Client: My target is a PqqD family protein from Microbacterium: MSGGRGFPLRLSANVVWTKTGDVVYVANAAGAHPFVLRALEGTAATIWEMLQDGPTEQALFSRIAKAYGVDPEAVIPEVRQFLADLRVGNLLAHDG

The starting minibinder is: MSSSSSFFNVEELALSDNYSTKEVYDKLKKIQKRLLEAMKTASPEEKKRIKGFYNLIELQAKKIMQ

Folding the sequences together gives this model.
Amino acid sequence: MSGGRGFPLRLSANVVWTKTGDVVYVANAAGAHPFVLRALEGTAATIWEMLQDGPTEQALFSRIAKAYGVDPEAVIPEVRQFLADLRVGNLLAHDG
Amino acid sequence: MSSSSSFFNVEELALSDNYSTKEVYDKLKKIQKRLLEAMKTASPEEKKRIKGFYNLIELQAKKIMQ
Repeated sequence: MSGGRGFPLRLSANVVWTKTGDVVYVANAAGAHPFVLRALEGTAATIWEMLQDGPTEQALFSRIAKAYGVDPEAVIPEVRQFLADLRVGNLLAHDG
Repeated sequence: MSSSSSFFNVEELALSDNYSTKEVYDKLKKIQKRLLEAMKTASPEEKKRIKGFYNLIELQAKKIMQ
């Protein structure tokens, strides 16, 4: 019963992060661009922790929907936007 | 009692040229203070991450105030 699946999401190579209380602070330590620090709270912090496991997008959507008791379709646009924002900030790697 | 359906509560701190130098510096120092507090209960692995992040912020804070 093996089949194809989406690619695992991966953090950028030089991402540093730490969690203090319920806030995750994250930045790319190797960036040559202006320094950008992100503070992730609530659902964003939780999703950041889920990303550490290298899930596919589909697995991520399912975990989020299940954890928060919401329709998976309802989370897809917001999760994709969040992931895109992480890519812009060099916090999430490009495939390939 | 509002029905907040805020599934994603995302708050990003983007330190950019649009803030005054003092505002950015103060924000960075507040974060460092929180990192030091978190260090007190952190595992050894987390302490390394917190220290690394603290040092990164310190470098940026000094660059801003030069």

Consultant: All the structures and binding effects I describe are computed, and none is measured.

Client: Tag the design with binder changes R34I and I50N as better, worse or a tie.

Consultant: A predicted tie, so the start remains the baseline. In the binder's second helix, Arg34 hydrogen-bonds to target Tyr25, which isoleucine's side chain cannot do. In the third, Asn50 gains a hydrogen bond to target Thr18, which Ile50 only grazes. Loss and gain may cancel.

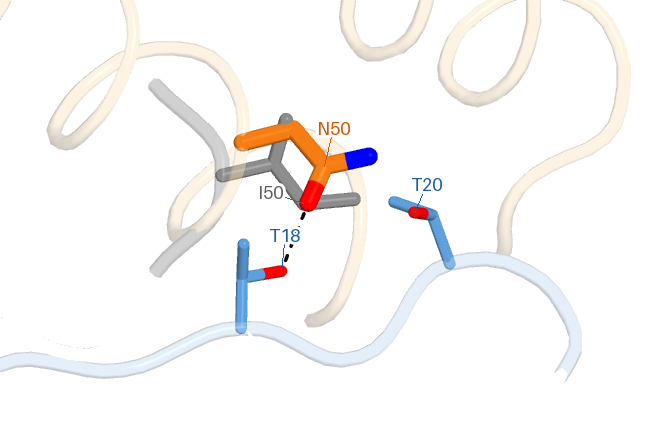
I50N near target Thr18 and Thr20, with the old side chain gray, the new one orange and target residues blue. Dashes in these pictures mark polar contacts in a single prediction; the text goes by what most predictions agree on, which may be fewer bonds.

Client: I'm deciding whether to order E12R with I57G. Does it bind better or worse than the baseline?

Consultant: Worse, by prediction, with no reliable bound structure. Glu12, on the binder's strand, forms a salt bridge with target Arg38, so arginine would put like charges together. Glycine would remove the third helix's Ile57 contact with target Leu37 and could loosen that helix.

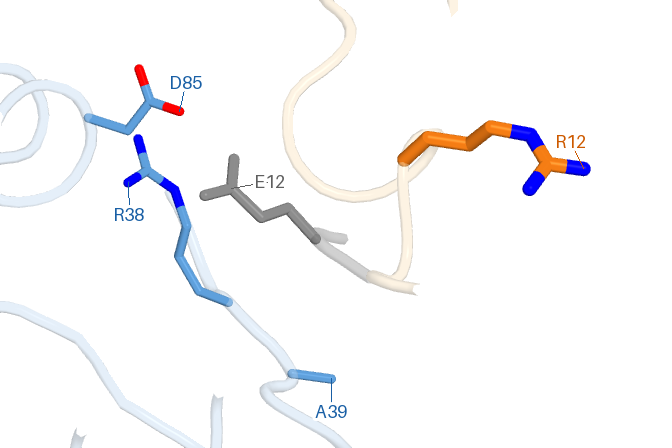
E12R laid onto the baseline pose, with target Arg38, Ala39 and Asp85.

Client: Does A14I with I50M outperform the baseline?

Consultant: Yes, it is predicted to, and it becomes the baseline. On the binder's strand, Ala14 only brushes target Val36, while Ile14 lies against target Leu37 and Ala39 and forms a backbone hydrogen bond with Leu37. Isoleucine's branched side chain suits strands, which may help the pairing. Binder Met50 stays peripheral, though neither change is tested alone.

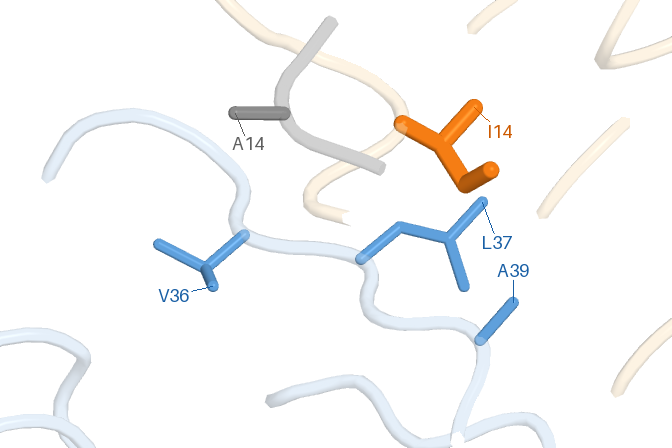
A14I with target Val36, Leu37 and Ala39.

Client: Does F7V with L28N tend to improve or spoil binding?

Consultant: It is predicted to spoil it badly, leaving the placement uncertain. Phe7, in the loop before the binder's strand, covers target Thr43, Ile47, Ile64, Tyr68, Val75 and Glu78, and valine would cover less. Leu28, in the second helix, hardly reaches target Leu37, but a polar replacement might disturb the binder's core. Either could be responsible.

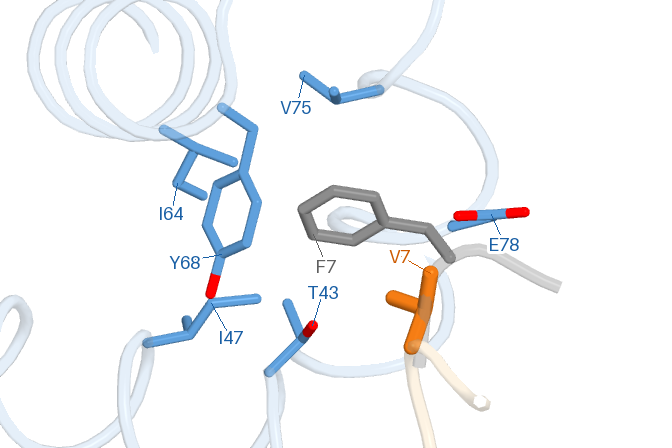
F7V with target Thr43, Ile47, Ile64, Tyr68, Val75 and Glu78.

Client: How would E12L with L13Y affect the interaction?

Consultant: It would likely weaken it. Binder Glu12 pairs its backbone with target Ala39, and Leu13 rests against target Arg38. In the variant, Leu12 meets Arg38 and Tyr13 pairs with target Leu37. The strand seems to slip by one residue, perhaps into a poorer alignment.

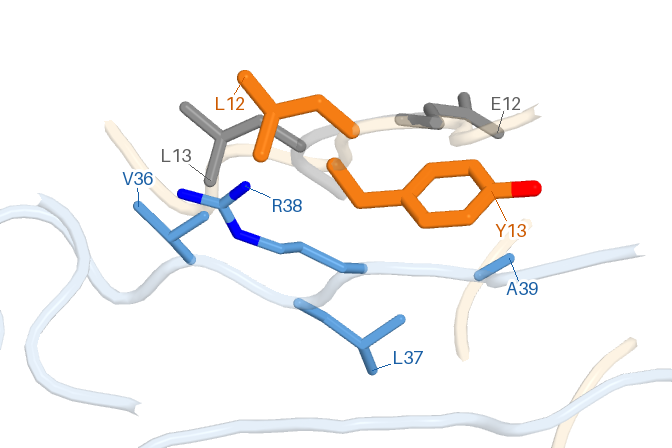
L13Y and E12L, with the old binder laid onto the new pose, beside target Val36, Leu37, Arg38 and Ala39.

Client: Predict which way F8H with R49L shifts affinity.

Consultant: Sharply downward in the prediction, with no dependable pose. The binder's loop residue Phe8 occupies a largely hydrophobic patch of target Ala44, Ile47, Glu78, Val79 and Phe82. Arg49, in the third helix, lies against target Trp17, and arginine pairs well with aromatic rings. Both interactions are at risk, so I can't separate their effects.

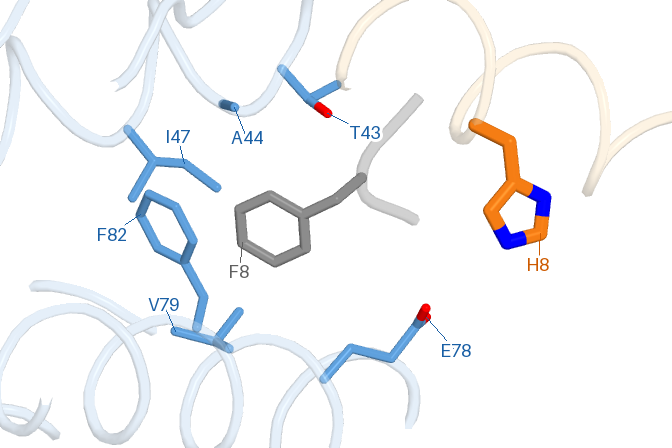
F8H laid onto the baseline pose, with target Thr43, Ala44, Ile47, Glu78, Val79 and Phe82.

Client: Better, worse or a tie for I14F with R49Q?

Consultant: Worse, as modelled. Binder Phe14 still touches target Leu37 but loses isoleucine's backbone bond to it and the contact with target Ala39. Binder Gln49, shorter than arginine and uncharged, only skims target Trp17. Both sites appear to loosen.

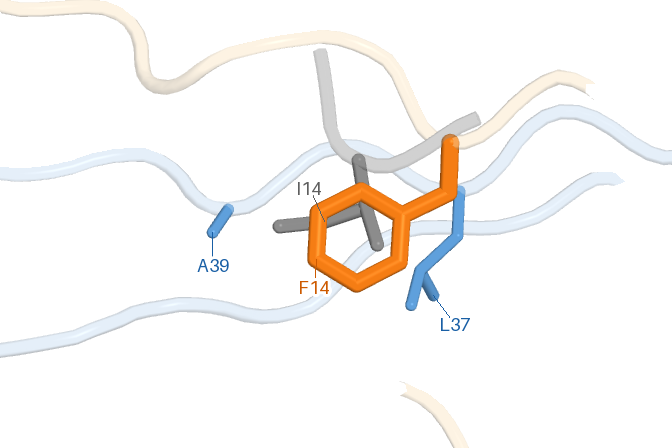
I14F with target Leu37 and Ala39.

Client: If I order F8N with Q60W, should I expect better or worse binding?

Consultant: Expect worse. Binder Asn8 gives up phenylalanine's hydrophobic patch and finds no stable partner, while neighboring Phe7 loses its backbone bond to target Thr43. In the third helix, Gln60 touches target Phe35, whereas the bulkier Trp60 meets target Ala27 and Leu37. Those new contacts apparently don't compensate.

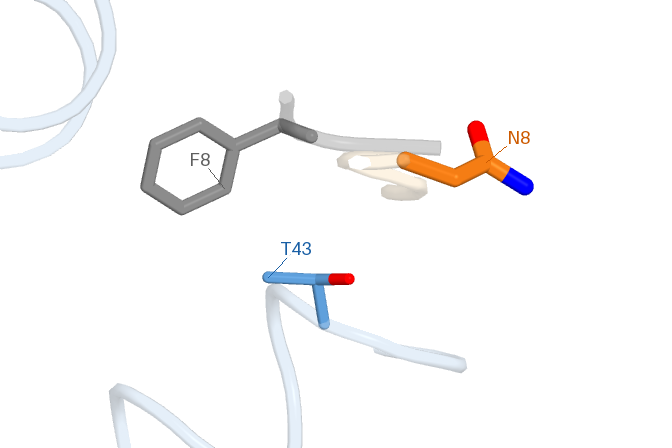
F8N, with the old binder laid onto the new pose, near target Thr43.

Client: Does L13I with F53M beat the baseline?

Consultant: Yes, in the prediction, so both changes carry forward. In the binder's third helix, Met53 keeps phenylalanine's contacts with target Val16, Trp17, Thr18, Tyr25, Val26 and Leu37, dropping Ala27, and binder Leu56 now reaches Val16. Flexible methionine may let the helix settle more comfortably on these strands. Binder Ile13 touches target Arg38 less than leucine does, but may help by favoring a strand shape.

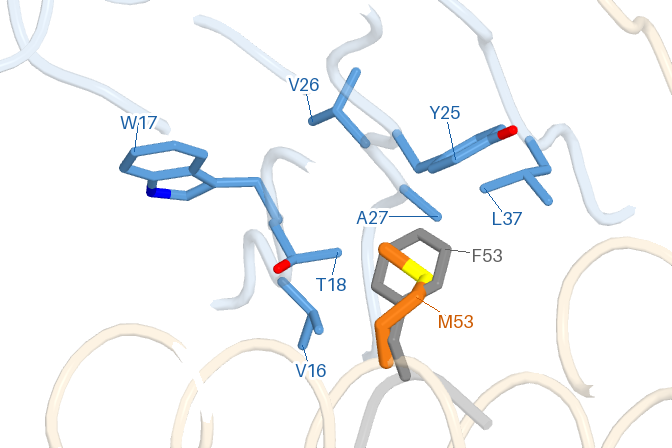
F53M with target Val16, Trp17, Thr18, Tyr25, Val26, Ala27 and Leu37.

Client: Would S5H with M53W help or hurt binding?

Consultant: It is predicted to hurt greatly, and no convincing complex emerges. Ser5, in the binder's first helix, scarcely meets target Glu78, while Met53 is central to the interface. I suspect tryptophan is too bulky for that site, though histidine's part is unknown.

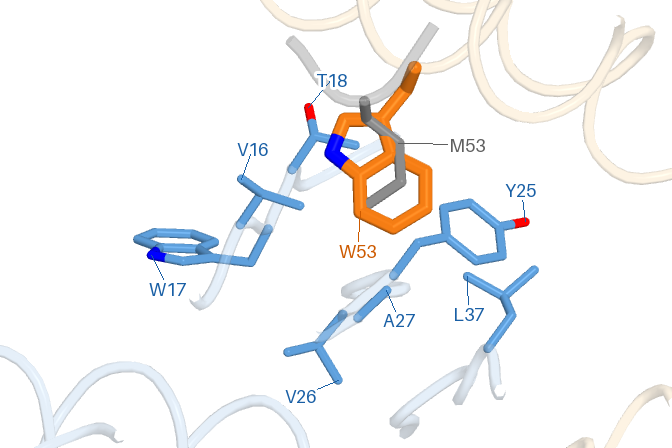
M53W with target Val16, Trp17, Thr18, Tyr25, Val26, Ala27 and Leu37.

Client: What would F7P with Q60Y do to the interaction?

Consultant: Likely very little, so the baseline stays. Binder Phe7 by now has only its backbone bond to target Thr43 and contact with Glu78. Pro7 loses the bond but touches target Glu78 and Gln81. Binder Tyr60 meets target Phe35 just as glutamine does. Neither original side chain seems essential here.

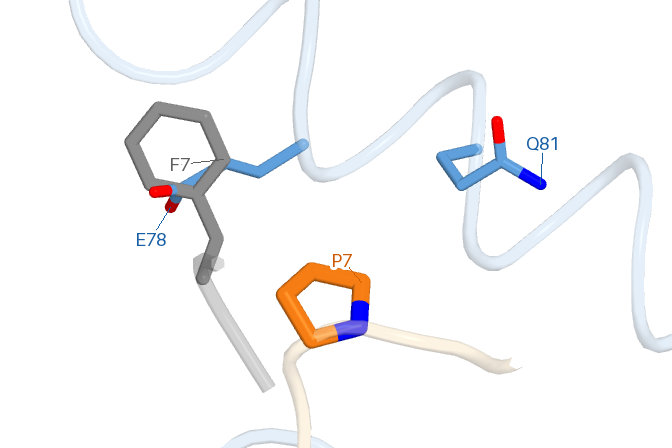
F7P, with the old binder laid onto the new pose, beside target Glu78 and Gln81.

Client: Which direction does affinity take with S5R and F7Y?

Consultant: Neither; predicted affinity is about level, and I keep the baseline. Binder Arg5 could attract target Glu78 but makes no lasting contact. Tyr7 also makes none, giving up target Thr43 and Glu78, and binder Phe8 loses target Phe82. The contacts don't explain why this costs so little.

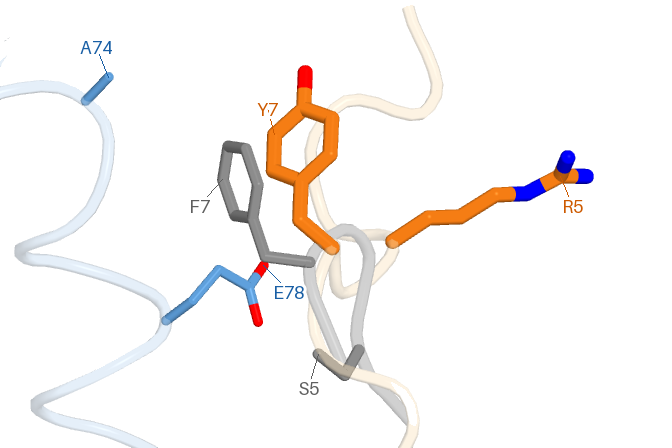
F7Y and S5R near target Ala74 and Glu78.

Client: How would you tag F8N with L15A?

Consultant: Better in the prediction, making it the new baseline. Binder Asn8 trades the hydrophobic patch for backbone hydrogen bonding with target Thr43. Binder Asn9 now bonds to the backbone of target Ala44, and Val10 pairs with target Glu41, though Glu12 loses its salt bridge to Arg38. Just past the strand, binder Ala15 touches target Val36 where leucine touches Phe35. Longer backbone pairing may explain the gain. F8N also appears in an earlier, poorer design, so its value probably depends on the other residues present.

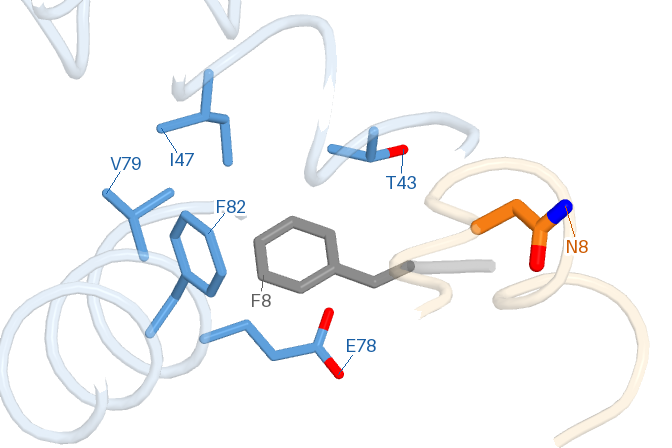
F8N with target Thr43, Ile47, Glu78, Val79 and Phe82.

Client: I'm weighing an order of I14F with R49F. Better or worse?

Consultant: Far worse, by prediction, without a trustworthy pose. Binder Ile14 pairs with target Leu37, and Arg49 lies across target Trp17 and Thr18. Rigid rings may fit neither place. Both designs containing Phe14 also replace Arg49, so the blame stays unassigned.

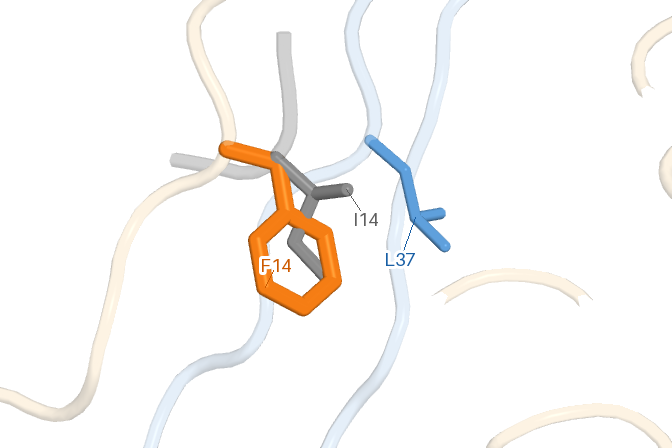
I14F laid onto the baseline pose, with target Leu37.

Client: Does L28F with L56M outperform the baseline?

Consultant: No, it is expected to underperform. Binder Phe28 keeps leucine's contacts with target Phe35 and Leu37, and Met56, in the third helix, keeps target Val16, Ala29 and Phe35. Binder Arg49 loses target Thr18, while Ala38 gains target Thr20. These small shifts don't clearly account for the drop.

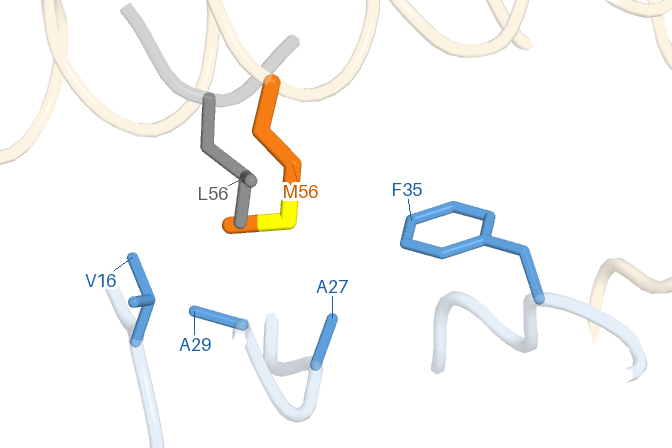
L56M with target Val16, Ala27, Ala29 and Phe35.

Client: Is R49L with M53F likely to improve or spoil binding?

Consultant: It is predicted to spoil it severely, with no settled binding position. Both changes fall where the binder's third helix meets target Trp17 and Thr18. Earlier baselines accommodate Phe53, so I suspect the loss of Arg49 more, since leucine lacks its reach and charge.

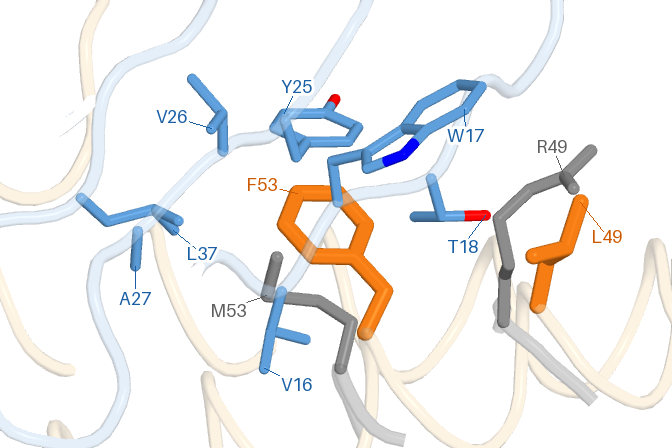
M53F and R49L laid onto the baseline pose, with target Val16, Trp17, Thr18, Tyr25, Val26, Ala27 and Leu37.

Client: How would N9S with R49Q alter the interaction?

Consultant: It would likely weaken it greatly, and the bound arrangement is unclear. At the start of the binder's strand, serine may be too short to keep Asn9's bond to the backbone of target Ala44. Binder Gln49 would also lack arginine's attraction to the ring of target Trp17.

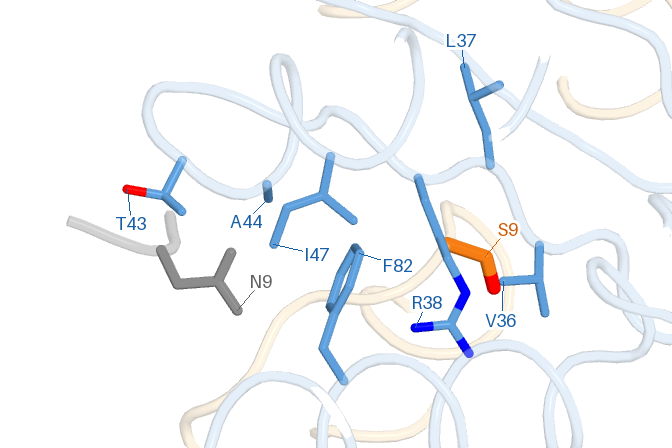
N9S laid onto the baseline pose, with target residues including Thr43, Ala44, Ile47 and Phe82.

Client: Predict the affinity shift for N9H with R49V.

Consultant: Steeply downward, as computed. Binder His9 touches target Ala44 and Phe82 and has a backbone bond to Thr43, but loses asparagine's bond to Ala44. Binder Val49 keeps target Thr18 and loses Trp17, and Leu56 loses target Val16. Both strand and helix may be less well anchored.

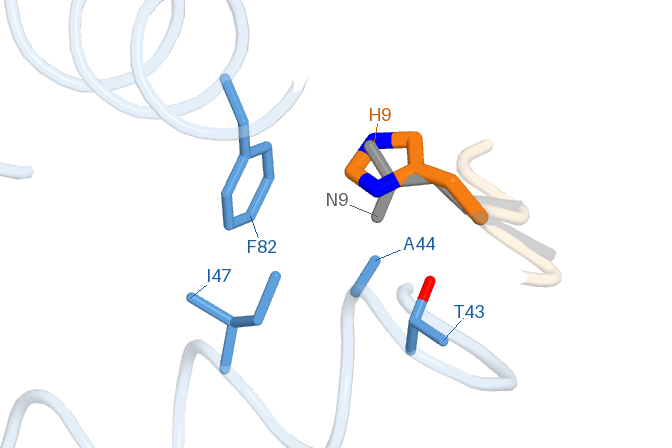
N9H with target Thr43, Ala44, Ile47 and Phe82.

Client: Which design is best overall?

Consultant: The one carrying F8N, L13I, A14I, L15A, I50M and F53M. It is predicted to bind far better than the start, with a confidently modelled interface: MSSSSSFNNVEEIIASDNYSTKEVYDKLKKIQKRLLEAMKTASPEEKKRMKGMYNLIELQAKKIMQ

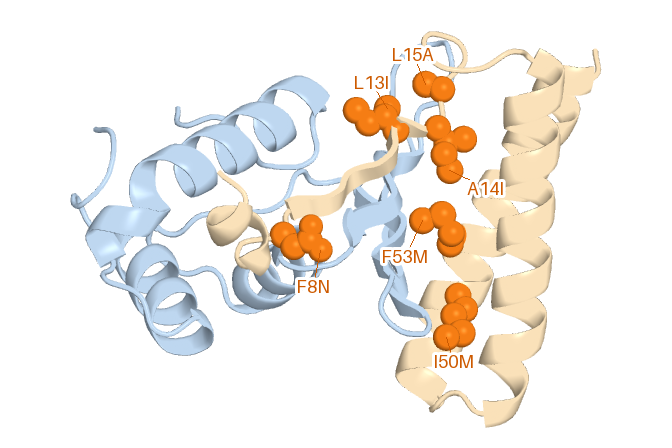
The final complex, with the target pale blue, the binder pale orange and the side chains that differ from the start as orange spheres.

Client: What does this target want from a binder?

Consultant: The predictions favor a binder strand paired along the target's edge: Ile14 with target Leu37, Glu12 with Ala39 and Val10 with Glu41, extended by Asn8 and Asn9 bonding to target Thr43 and Ala44. They favor branched side chains at binder positions 13 and 14, a small one at 15, and an acid near target Arg38, which binder Glu11 supplies in the final model.

They also favor a helix across the target's strands, with flexible, hydrophobic Met53 at its center, Leu56 against target Val16, Ala29 and Phe35, and Arg49 over target Trp17. Binder Leu28 adds hydrophobic contact with target Phe35 and Leu37, while positions 7 and 60 tolerate some variation.

Above all, they argue against replacing binder Arg49, since every design that does so fares worse. They also discourage tryptophan at binder position 53, phenylalanine at 14, a positive charge at 12 and replacing Asn9. All these changes come in pairs, so each individual preference is an inference.